# Editing a nanobody against Tsa1p

The starting design is a 116-residue nanobody that lays its CDRs and part of its framework against Tsa1p from Glomeraceae, or possibly one domain of that protein. All structures and binding effects here are computed and would need experiments to confirm them.

Target: MFSNNVILFKPIPKFDILYVENGLFDDFTFDKYLGKYVVLFFYDIKNNPEVFPDEIITISKNRKIFEELNVVLLAVSNDNVFTLTSLILHNHLIHYEQNPVNLNVNIDFPLLADKNNEIALYFNVWNFKNPHLYQKKVIIINPQGIIKKNFDSSIKKNIDKVIKSIREFKFTDAEDLHRREITRRNRKFDKATS

Starting nanobody: EVQLQASGGGLVQAGGSLRLSCAASRSISSFKAPGWYRQAPGKQRELVASINSNGRTIYPDSVKGRFAISRDNAENTVYLQMNSLKPEDTAVYYCNTVTRSLEAFWGQGTQVTVSS

Predicted starting complex, target first:
Amino acid sequence: MFSNNVILFKPIPKFDILYVENGLFDDFTFDKYLGKYVVLFFYDIKNNPEVFPDEIITISKNRKIFEELNVVLLAVSNDNVFTLTSLILHNHLIHYEQNPVNLNVNIDFPLLADKNNEIALYFNVWNFKNPHLYQKKVIIINPQGIIKKNFDSSIKKNIDKVIKSIREFKFTDAEDLHRREITRRNRKFDKATS
Amino acid sequence: EVQLQASGGGLVQAGGSLRLSCAASRSISSFKAPGWYRQAPGKQRELVASINSNGRTIYPDSVKGRFAISRDNAENTVYLQMNSLKPEDTAVYYCNTVTRSLEAFWGQGTQVTVSS
């Protein structure tokens, strides 16, 4: 079991997993998301195919805010790629039928198939006593692939804090860039007088 | 709009083989991850094979080692070779593809019946 802070400020590691996005599967690599803030969150698929996970619903309701913030969303479960494909297929069929109960659920972000719990074990979310229970977490990763913050409960509980944290990180990034520019200018001046 | 035509189904004895074909009505050189799905009566449609743009294939454990997906980009055709068929493979088989605009197109199904 990892302590809460052992992975903070470290690069996200490589995982050997598949993901599904918009009906397509591929090998997952974090490299394609570099340059953007990333929110990685855990969810559980319900046994009833007519019920979407609460975390997916929460993300769907807040999609515009994440788009405005230019944030990548990565949804993680311990299901295999075939189960995730079925969830996406179900979502597409509902949208074509225009069912009002489900029209506010749009799965247009990657679903990571962590069937061997590589991601879950790294973030200490996997429960050895009950492997079907995910300890839901939310992880914020910066544009350089560095893990900046985690929340020990679900995205549903933390949605406002996650949005606030990303805004604060982006503000701090802008201040750091400004400070580096001032330092670079001062170094040029010192070299010219020396 | 793309029309997909699945063919090659039929009645076969357990242990036998069938090869399914999925042909597009026009050139689809930009089509992404084509796949084969099946649906048995009273069950949900399930993915049984897919091939991505890098040539990587995926199969569920129920068909792994018995089914093989391939594609012929020059003929705009996707194949599913089914070997060592079992009665539980009995279903209507569908092919699909997804365009760059992420619209899914489904072919007409072809019936595969495996007798014991």
């Amino acid at each position: 079991m990892f302590s809460n802070n052992v992975i903070l400020f470290k690069p996200i590691p490589k995982f050997d997993i598949l993901y599904v996005e918009n009906g397509l599967f591929d090998d997952f690599t974090f490299d394609k998301y570099l340059g953007k803030y990333v929110v990685l969150f855990f969810y559980d698929i319900k046994n009833n195919p007519e019920v979407f996970p609460d975390e997916i619903i929460t993300i769907s309701k807040n999609r515009k805010i994440f788009e405005e913030l230019n944030v990548v969303l990565l949804a993680v479960s311990n299901d295999n790629v075939f189960t995730l494909t079925s969830l996406i297929l179900h979502n597409h069929l509902i949208h074509y039928e225009q069912n009002p109960v489900n029209l506010n659920v749009n799965i247009d972000f990657p679903l990571l198939a962590d069937k061997n719990n590589e991601i879950a074990l790294y973030f200490n979310v996997w429960n050895f006593k009950n492997p079907h229970l995910y300890q839901k977490k939310v992880i914020i990763i910066n544009p350089q692939g560095i893990i900046k913050k985690n929340f020990d409960s679900s995205i549903k509980k933390n949605i406002d804090k996650v949005i606030k944290s990303i805004r604060e990180f982006k503000f701090t990034d802008a201040e750091d860039l400004h400070r580096r520019e001032i330092t670079r200018r001062n170094r040029k001046f010192d070299k010219a007088t020396s | 709009e793309v029309q997909l035509q699945a063919s090659g189904g039929g009645l076969v004895q357990a242990g036998g083989s069938l090869r399914l074909s999925c042909a597009a009505s026009r050139s689809i050189s930009s089509f992404k991850a084509p796949g084969w799905y099946r649906q048995a009566p009273g069950k949900q449609r399930e993915l049984v094979a897919s091939i991505n743009s890098n040539g990587r294939t995926i199969y569920p454990d129920s068909v792994k080692g018995r089914f093989a997906i391939s594609r012929d980009n020059a003929e705009n055709t996707v194949y599913l070779q089914m070997n060592s068929l079992k009665p539980e493979d009995t279903a209507v088989y569908y092919c699909n593809t997804v365009t760059r605009s992420l619209e899914a197109f489904w072919g007409q199904g072809t019936q595969v019946t495996v007798s014991s």

Numbering runs sequentially along each chain, without an antibody scheme. The site combines target strand residues L18 and L24 to D27, a loop at N22 and G23, and a helical face including F82, T85 and L89.

The binder's K32, A33 and V98 rest on target L24, and L102 meets target N22. In CDR2, S50, N52 and I58 surround target F25, N52 hydrogen-bonds to target D26, and R56 forms a salt bridge with target D27. Framework residues Y37, L47, P60 and W106 cover the helical face.

Each variant is compared with the template, the best design up to that point.

## A33D/R56M/L102F

A33 in CDR1 touches target L24, R56 in CDR2 touches target L18 and D27, and L102 in CDR3 meets target N22. Predicted affinity decreases, and no reliable pose emerges. Aspartate beside a leucine could be costly, though the edits cannot be separated.

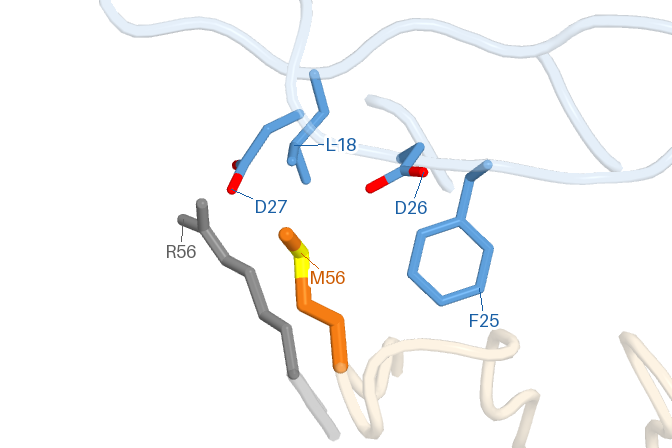
R56M near target L18, F25, D26 and D27, with the old side chain gray, the new one orange and target residues blue. Dashes in these pictures mark polar contacts in a single prediction; the text counts only contacts that most of the models share.

## R56G/Y59F/L102F

Here R56 loses its side chain, Y59, which only grazes target F82, loses its hydroxyl, and L102 becomes aromatic beside target N22. Predicted affinity decreases, with the placement uncertain. Glycine can neither cover target L18 nor pair with D27, which may contribute.

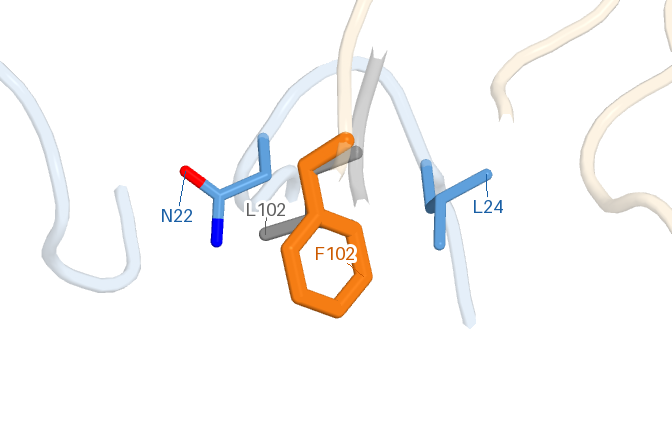
L102F with target N22 and L24, the variant overlaid on the template's pose.

## N54F/Y59D/V98I

N54 in CDR2 brushes target D26, Y59 brushes F82, and V98 in CDR3 lies on L24. The result is a decrease in predicted affinity. No pose is dependable, but phenylalanine seems a poor partner for the target's aspartate.

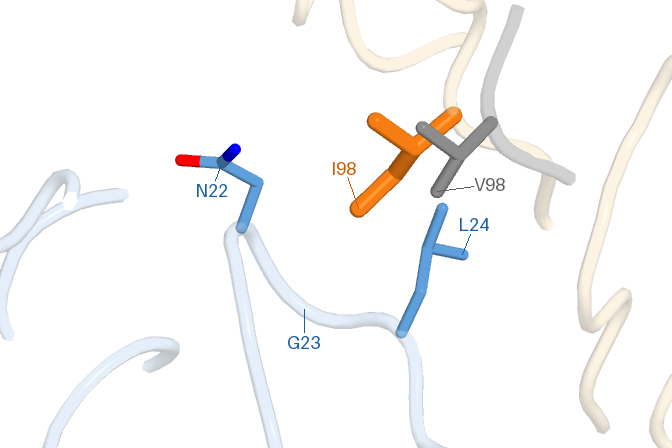
V98I beside target N22, G23 and L24.

## N54K/R56I/V98I

N54 lies at the edge of target D26, R56 spans L18 and D27, and V98 contacts L24. Predicted affinity increases, and this variant becomes the template.

K54 forms salt bridges with target D26 and D27, I56 packs against L18 and F25, and I98 covers G23 as well as L24. Binder N52 gains a hydrogen bond to the target F25 backbone, and I58 reaches target T85. The likely benefit is a division of labor, with lysine serving the acids and isoleucine the hydrophobic patch, though no edit is isolated.

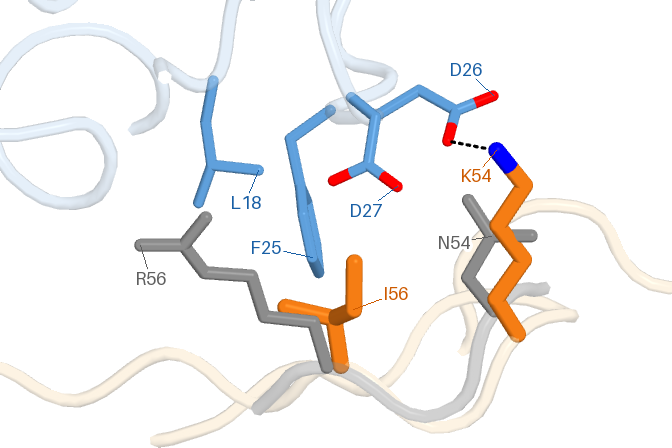
R56I and N54K with target L18, F25, D26 and D27, the old binder overlaid on the new pose.

## S50T/K54I/L102F

S50 in CDR2 sits against target F25, K54 pairs with D26 and D27, and L102 touches N22. Predicted affinity decreases sharply, leaving no trustworthy pose. Removing the charge that faces the target's aspartates is a plausible cause.

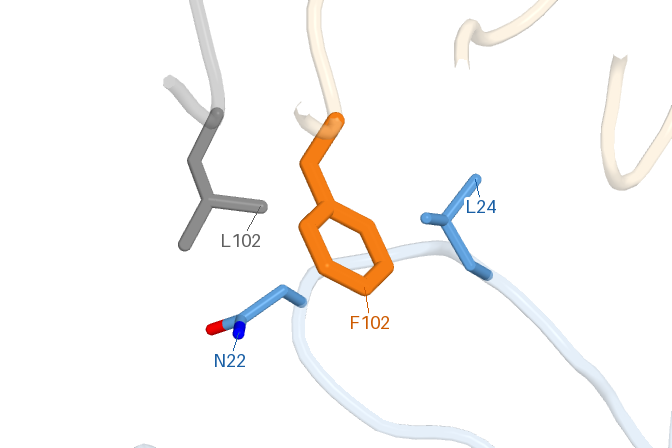
L102F beside target N22 and L24.

## I28L/K32L/I56R

In CDR1, I28 has no consistent target contact and K32 leans on target L24, while I56 in CDR2 covers L18 and F25. Predicted affinity decreases. The model cannot place this variant securely, so contacts offer no explanation.

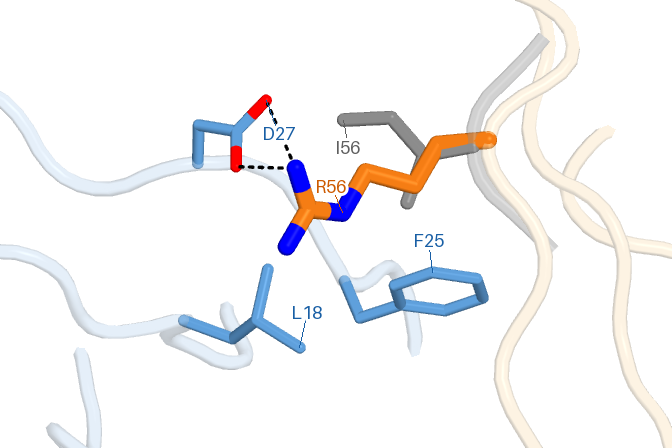
I56R near target L18, F25 and D27.

## A33L/I56V/Y59W

In the template, A33 and Y59 only skim target L24 and F82 respectively, while I56 rests on L18 and F25. A large decrease in predicted affinity follows, without a settled pose. Valine may cover the patch less well, or the larger residues may not fit.

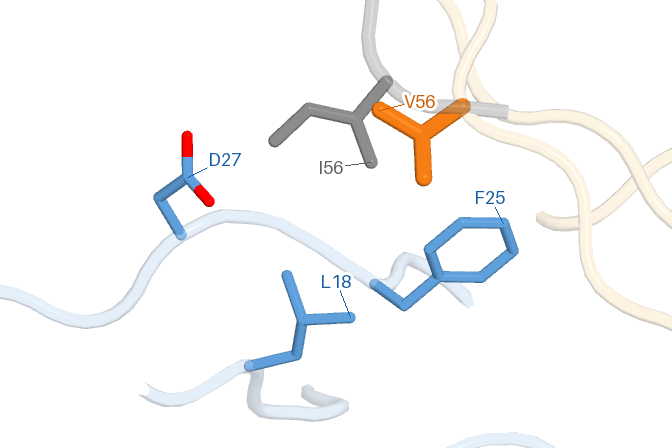
I56V near target L18, F25 and D27.

## K32L/I56R/T99D

K32 contacts target L24, I56 contacts L18 and F25, and T99 in CDR3 has no steady partner. Predicted affinity decreases.

L32 keeps the L24 contact and D99 stays unengaged. R56 retains its position's packing and pairs with target D27, but K54 loses its own bridge to D27, and I58 leaves target F82 and T85. The arginine seems to take over an existing salt bridge while the hold on the helix loosens.

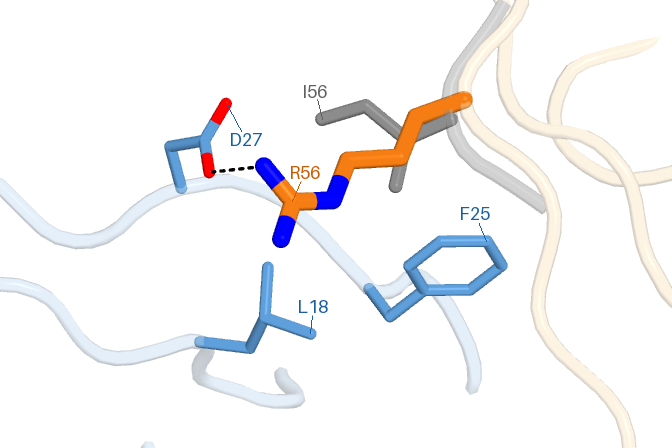
I56R with target L18, F25 and D27.

## I58H/Y59I/I98F

I58 links target F25 to V81, F82 and T85 on the helix, Y59 is marginal at F82, and I98 covers G23 and L24. Predicted affinity decreases steeply and the pose is unresolved. A polar histidine probably suits this largely hydrophobic junction poorly.

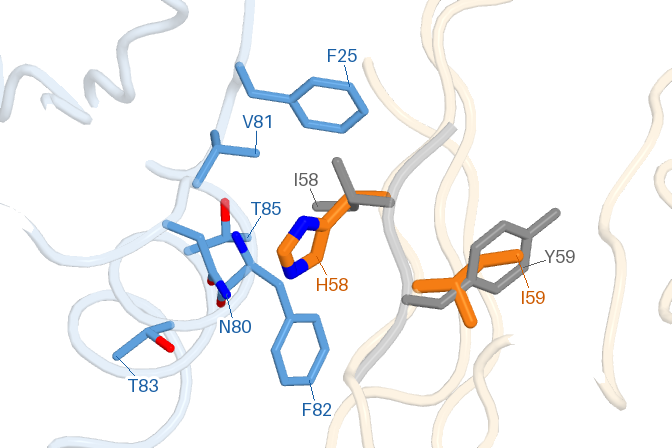
I58H and Y59I near target F25, V81, F82 and T85, the variant overlaid on the template's pose.

## I51N/N52K/Y59S

In CDR2, I51 and Y59 hardly reach target F25 and F82 respectively, whereas N52 packs against F25 and hydrogen-bonds to its backbone. The decrease in predicted affinity is large, with no reliable placement. Lysine may be unable to reproduce the short amide's bond.

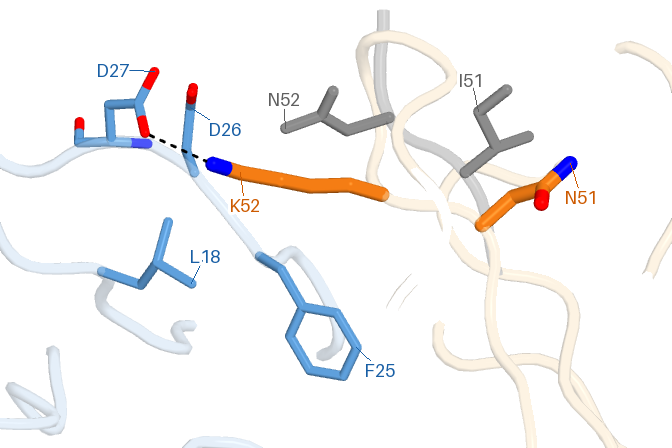
N52K and I51N near target L18, F25, D26 and D27.

## S50K/I58R/L102I

S50 and I58 both touch target F25, I58 also meets the helix, and L102 lies by target N22. Predicted affinity decreases greatly. No convincing pose appears, perhaps because long, charged side chains would be buried against nonpolar surface.

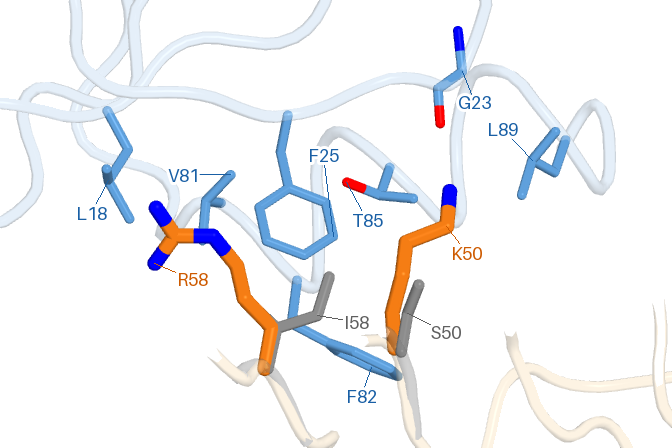
I58R and S50K near target F25, V81, F82 and T85, the variant overlaid on the template's pose.

## I51V/I56H/L102F

I51 grazes target F25, I56 covers L18 and F25, and L102 contacts N22. Predicted affinity decreases markedly, and the pose is again uncertain. Histidine may match the hydrophobic patch less well than isoleucine.

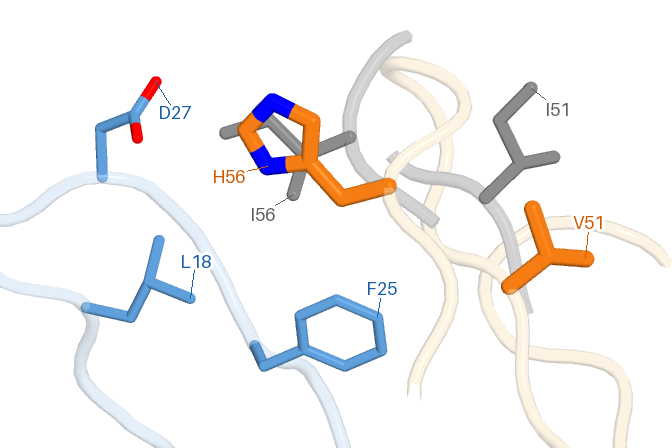
I56H and I51V near target L18, F25 and D27.

## A33Q/L102F/A104Q

A33 just reaches target L24, L102 touches N22, and A104, at the end of CDR3, has no steady contact. Predicted affinity increases substantially, making this the new template.

Q33 hydrogen-bonds to the backbone of target G23 and F25 and packs along L24 and F25. F102 stays on target N22, and Q104 lightly touches L89 and L93. Binder I56 also gains target D27, and I98 gains L89. Glutamine at 33 is the most suggestive change, since its amide can both donate to and accept from exposed backbone. Still, the gain belongs to the whole set.

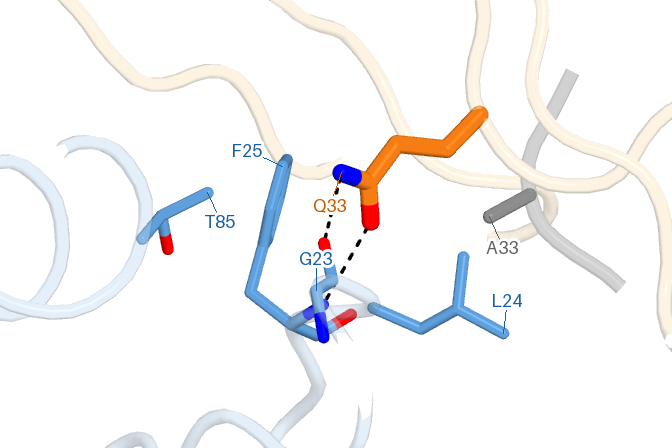
A33Q with target G23, L24, F25 and T85.

## Q33L/I56R/F102L

Q33 holds the target backbone at G23 and F25, I56 touches L18, F25 and D27, and F102 meets N22. Predicted affinity decreases sharply.

The pose shifts, with binder Y37, L47 and I58 adding helix contacts. L33 has no steady partner, while L102 keeps target N22. R56 pairs with target D27 as K54 loses that bridge and its packing on D26, and N52 loses its backbone bond. Extra helix contact apparently cannot replace the strand's hydrogen bonds.

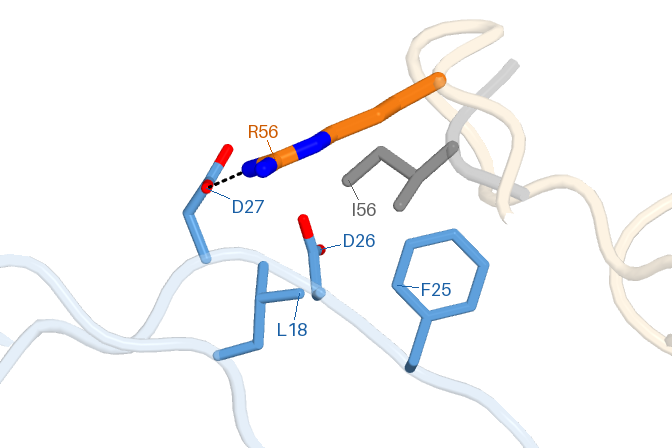
I56R with target L18, F25, D26 and D27.

## Q33L/I98T/F102L

Q33 bonds to the target backbone, I98 contacts L24 and L89, and F102 lies on N22. Predicted affinity shows a large decrease.

L33 packs on target L24 and F25 but cannot make the amide's hydrogen bonds. T98 and L102 touch the target only lightly, and K54 and I56 both lose target D27, although Y37 gains H90. Lost backbone bonds and thinner CDR3 packing probably both count.

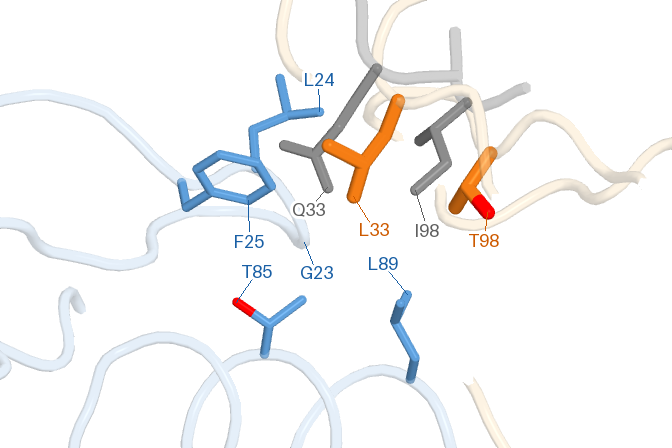
Q33L and I98T with target G23, L24, F25, T85 and L89.

## I56R/I58L/F102L

I56 covers target L18, F25 and D27, I58 spans F25, F82 and T85, and F102 touches N22. Predicted affinity decreases strongly, even with Q33 retained.

R56 gives up target L18 and pairs with D27, which K54 again releases. L58 trades target T85 for V81, L102 adds L24, and I98 adds G23. Arginine at 56 once more appears to replace a salt bridge without adding one, though the other edits may share the cost.

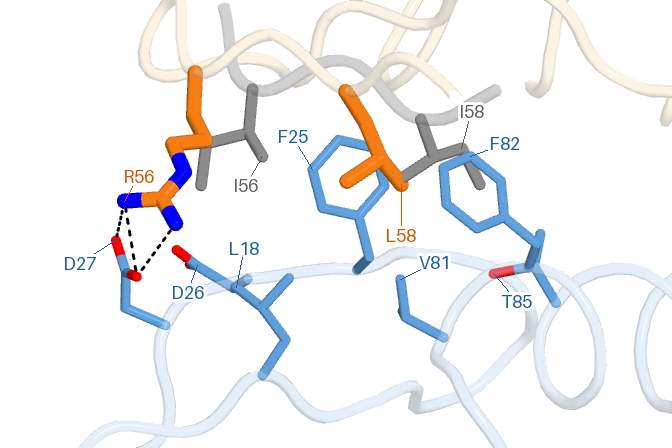
I58L and I56R with target L18, F25, D27, V81, F82 and T85.

## N52R/I98L/T99F

N52 bonds to the target F25 backbone, I98 touches L24 and L89, and T99 skims L24. Predicted affinity decreases heavily, with no dependable pose. Arginine may be too long for the asparagine's niche.

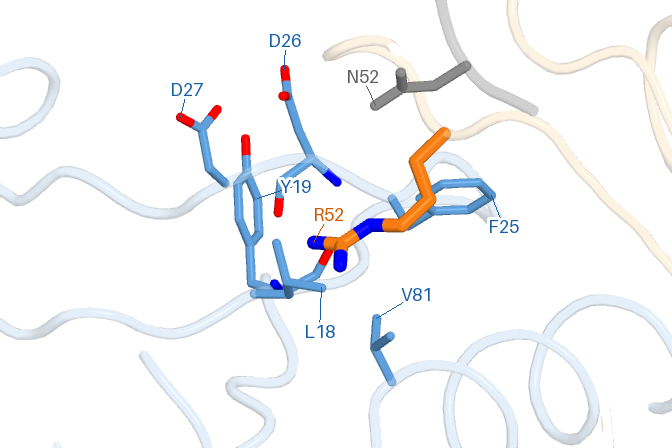
N52R near target L18, F25, D26 and D27, the variant overlaid on the template's pose.

## N52G/Y59K/Q104N

N52 anchors on target F25, while Y59 brushes F82 and Q104 brushes L89 and L93. The decrease in predicted affinity is large.

G52 loses the hydrogen bond and scarcely reaches target F25. K59 remains marginal, N104 disengages, and K54 and I56 lose target D27. Since shrinking position 52 also goes badly, the amide itself probably matters.

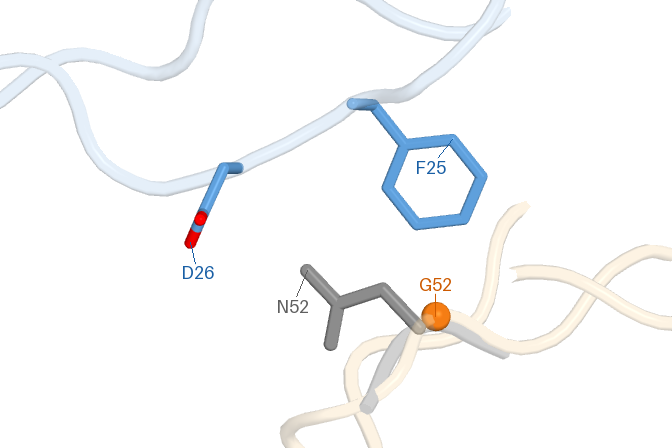
N52G beside target F25 and D26.

## The final design

The best design overall carries A33Q/N54K/R56I/V98I/L102F/A104Q. Its predicted affinity is far higher than that of the start, and its interface is modelled with confidence.

Final nanobody: EVQLQASGGGLVQAGGSLRLSCAASRSISSFKQPGWYRQAPGKQRELVASINSKGITIYPDSVKGRFAISRDNAENTVYLQMNSLKPEDTAVYYCNTITRSFEQFWGQGTQVTVSS

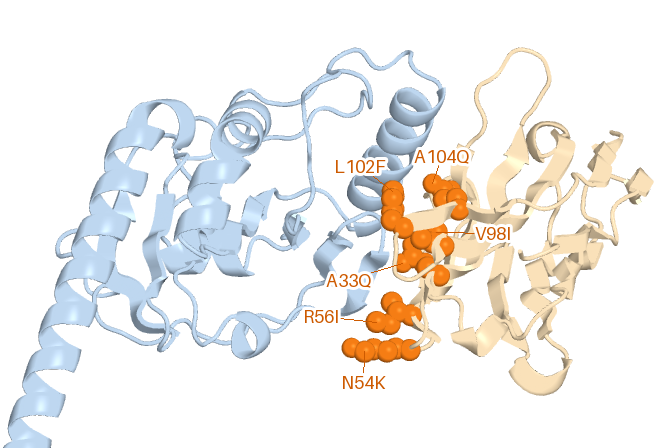
The final complex, with the target pale blue, the binder pale orange and side chains that differ from the start as orange spheres.

## What this target wants

The predictions favor amides at binder positions 33 and 52 to hydrogen-bond with the target backbone at G23 and F25, and lysine at 54 to pair with target D26 and D27. They favor isoleucine at 56 over target L18 and F25, at 58 between F25 and the helix, and at 98 against L24 and L89. Binder S50 stays small beside target F25, while L47 and P60 cover F82. Phenylalanine at 102 belongs to the best combination, but also appears in several poorer ones.

The predictions argue against replacing either amide, putting arginine at 56 alongside K54, or bringing charge into positions 50 and 58. Because every variant combines edits, these preferences remain inferences.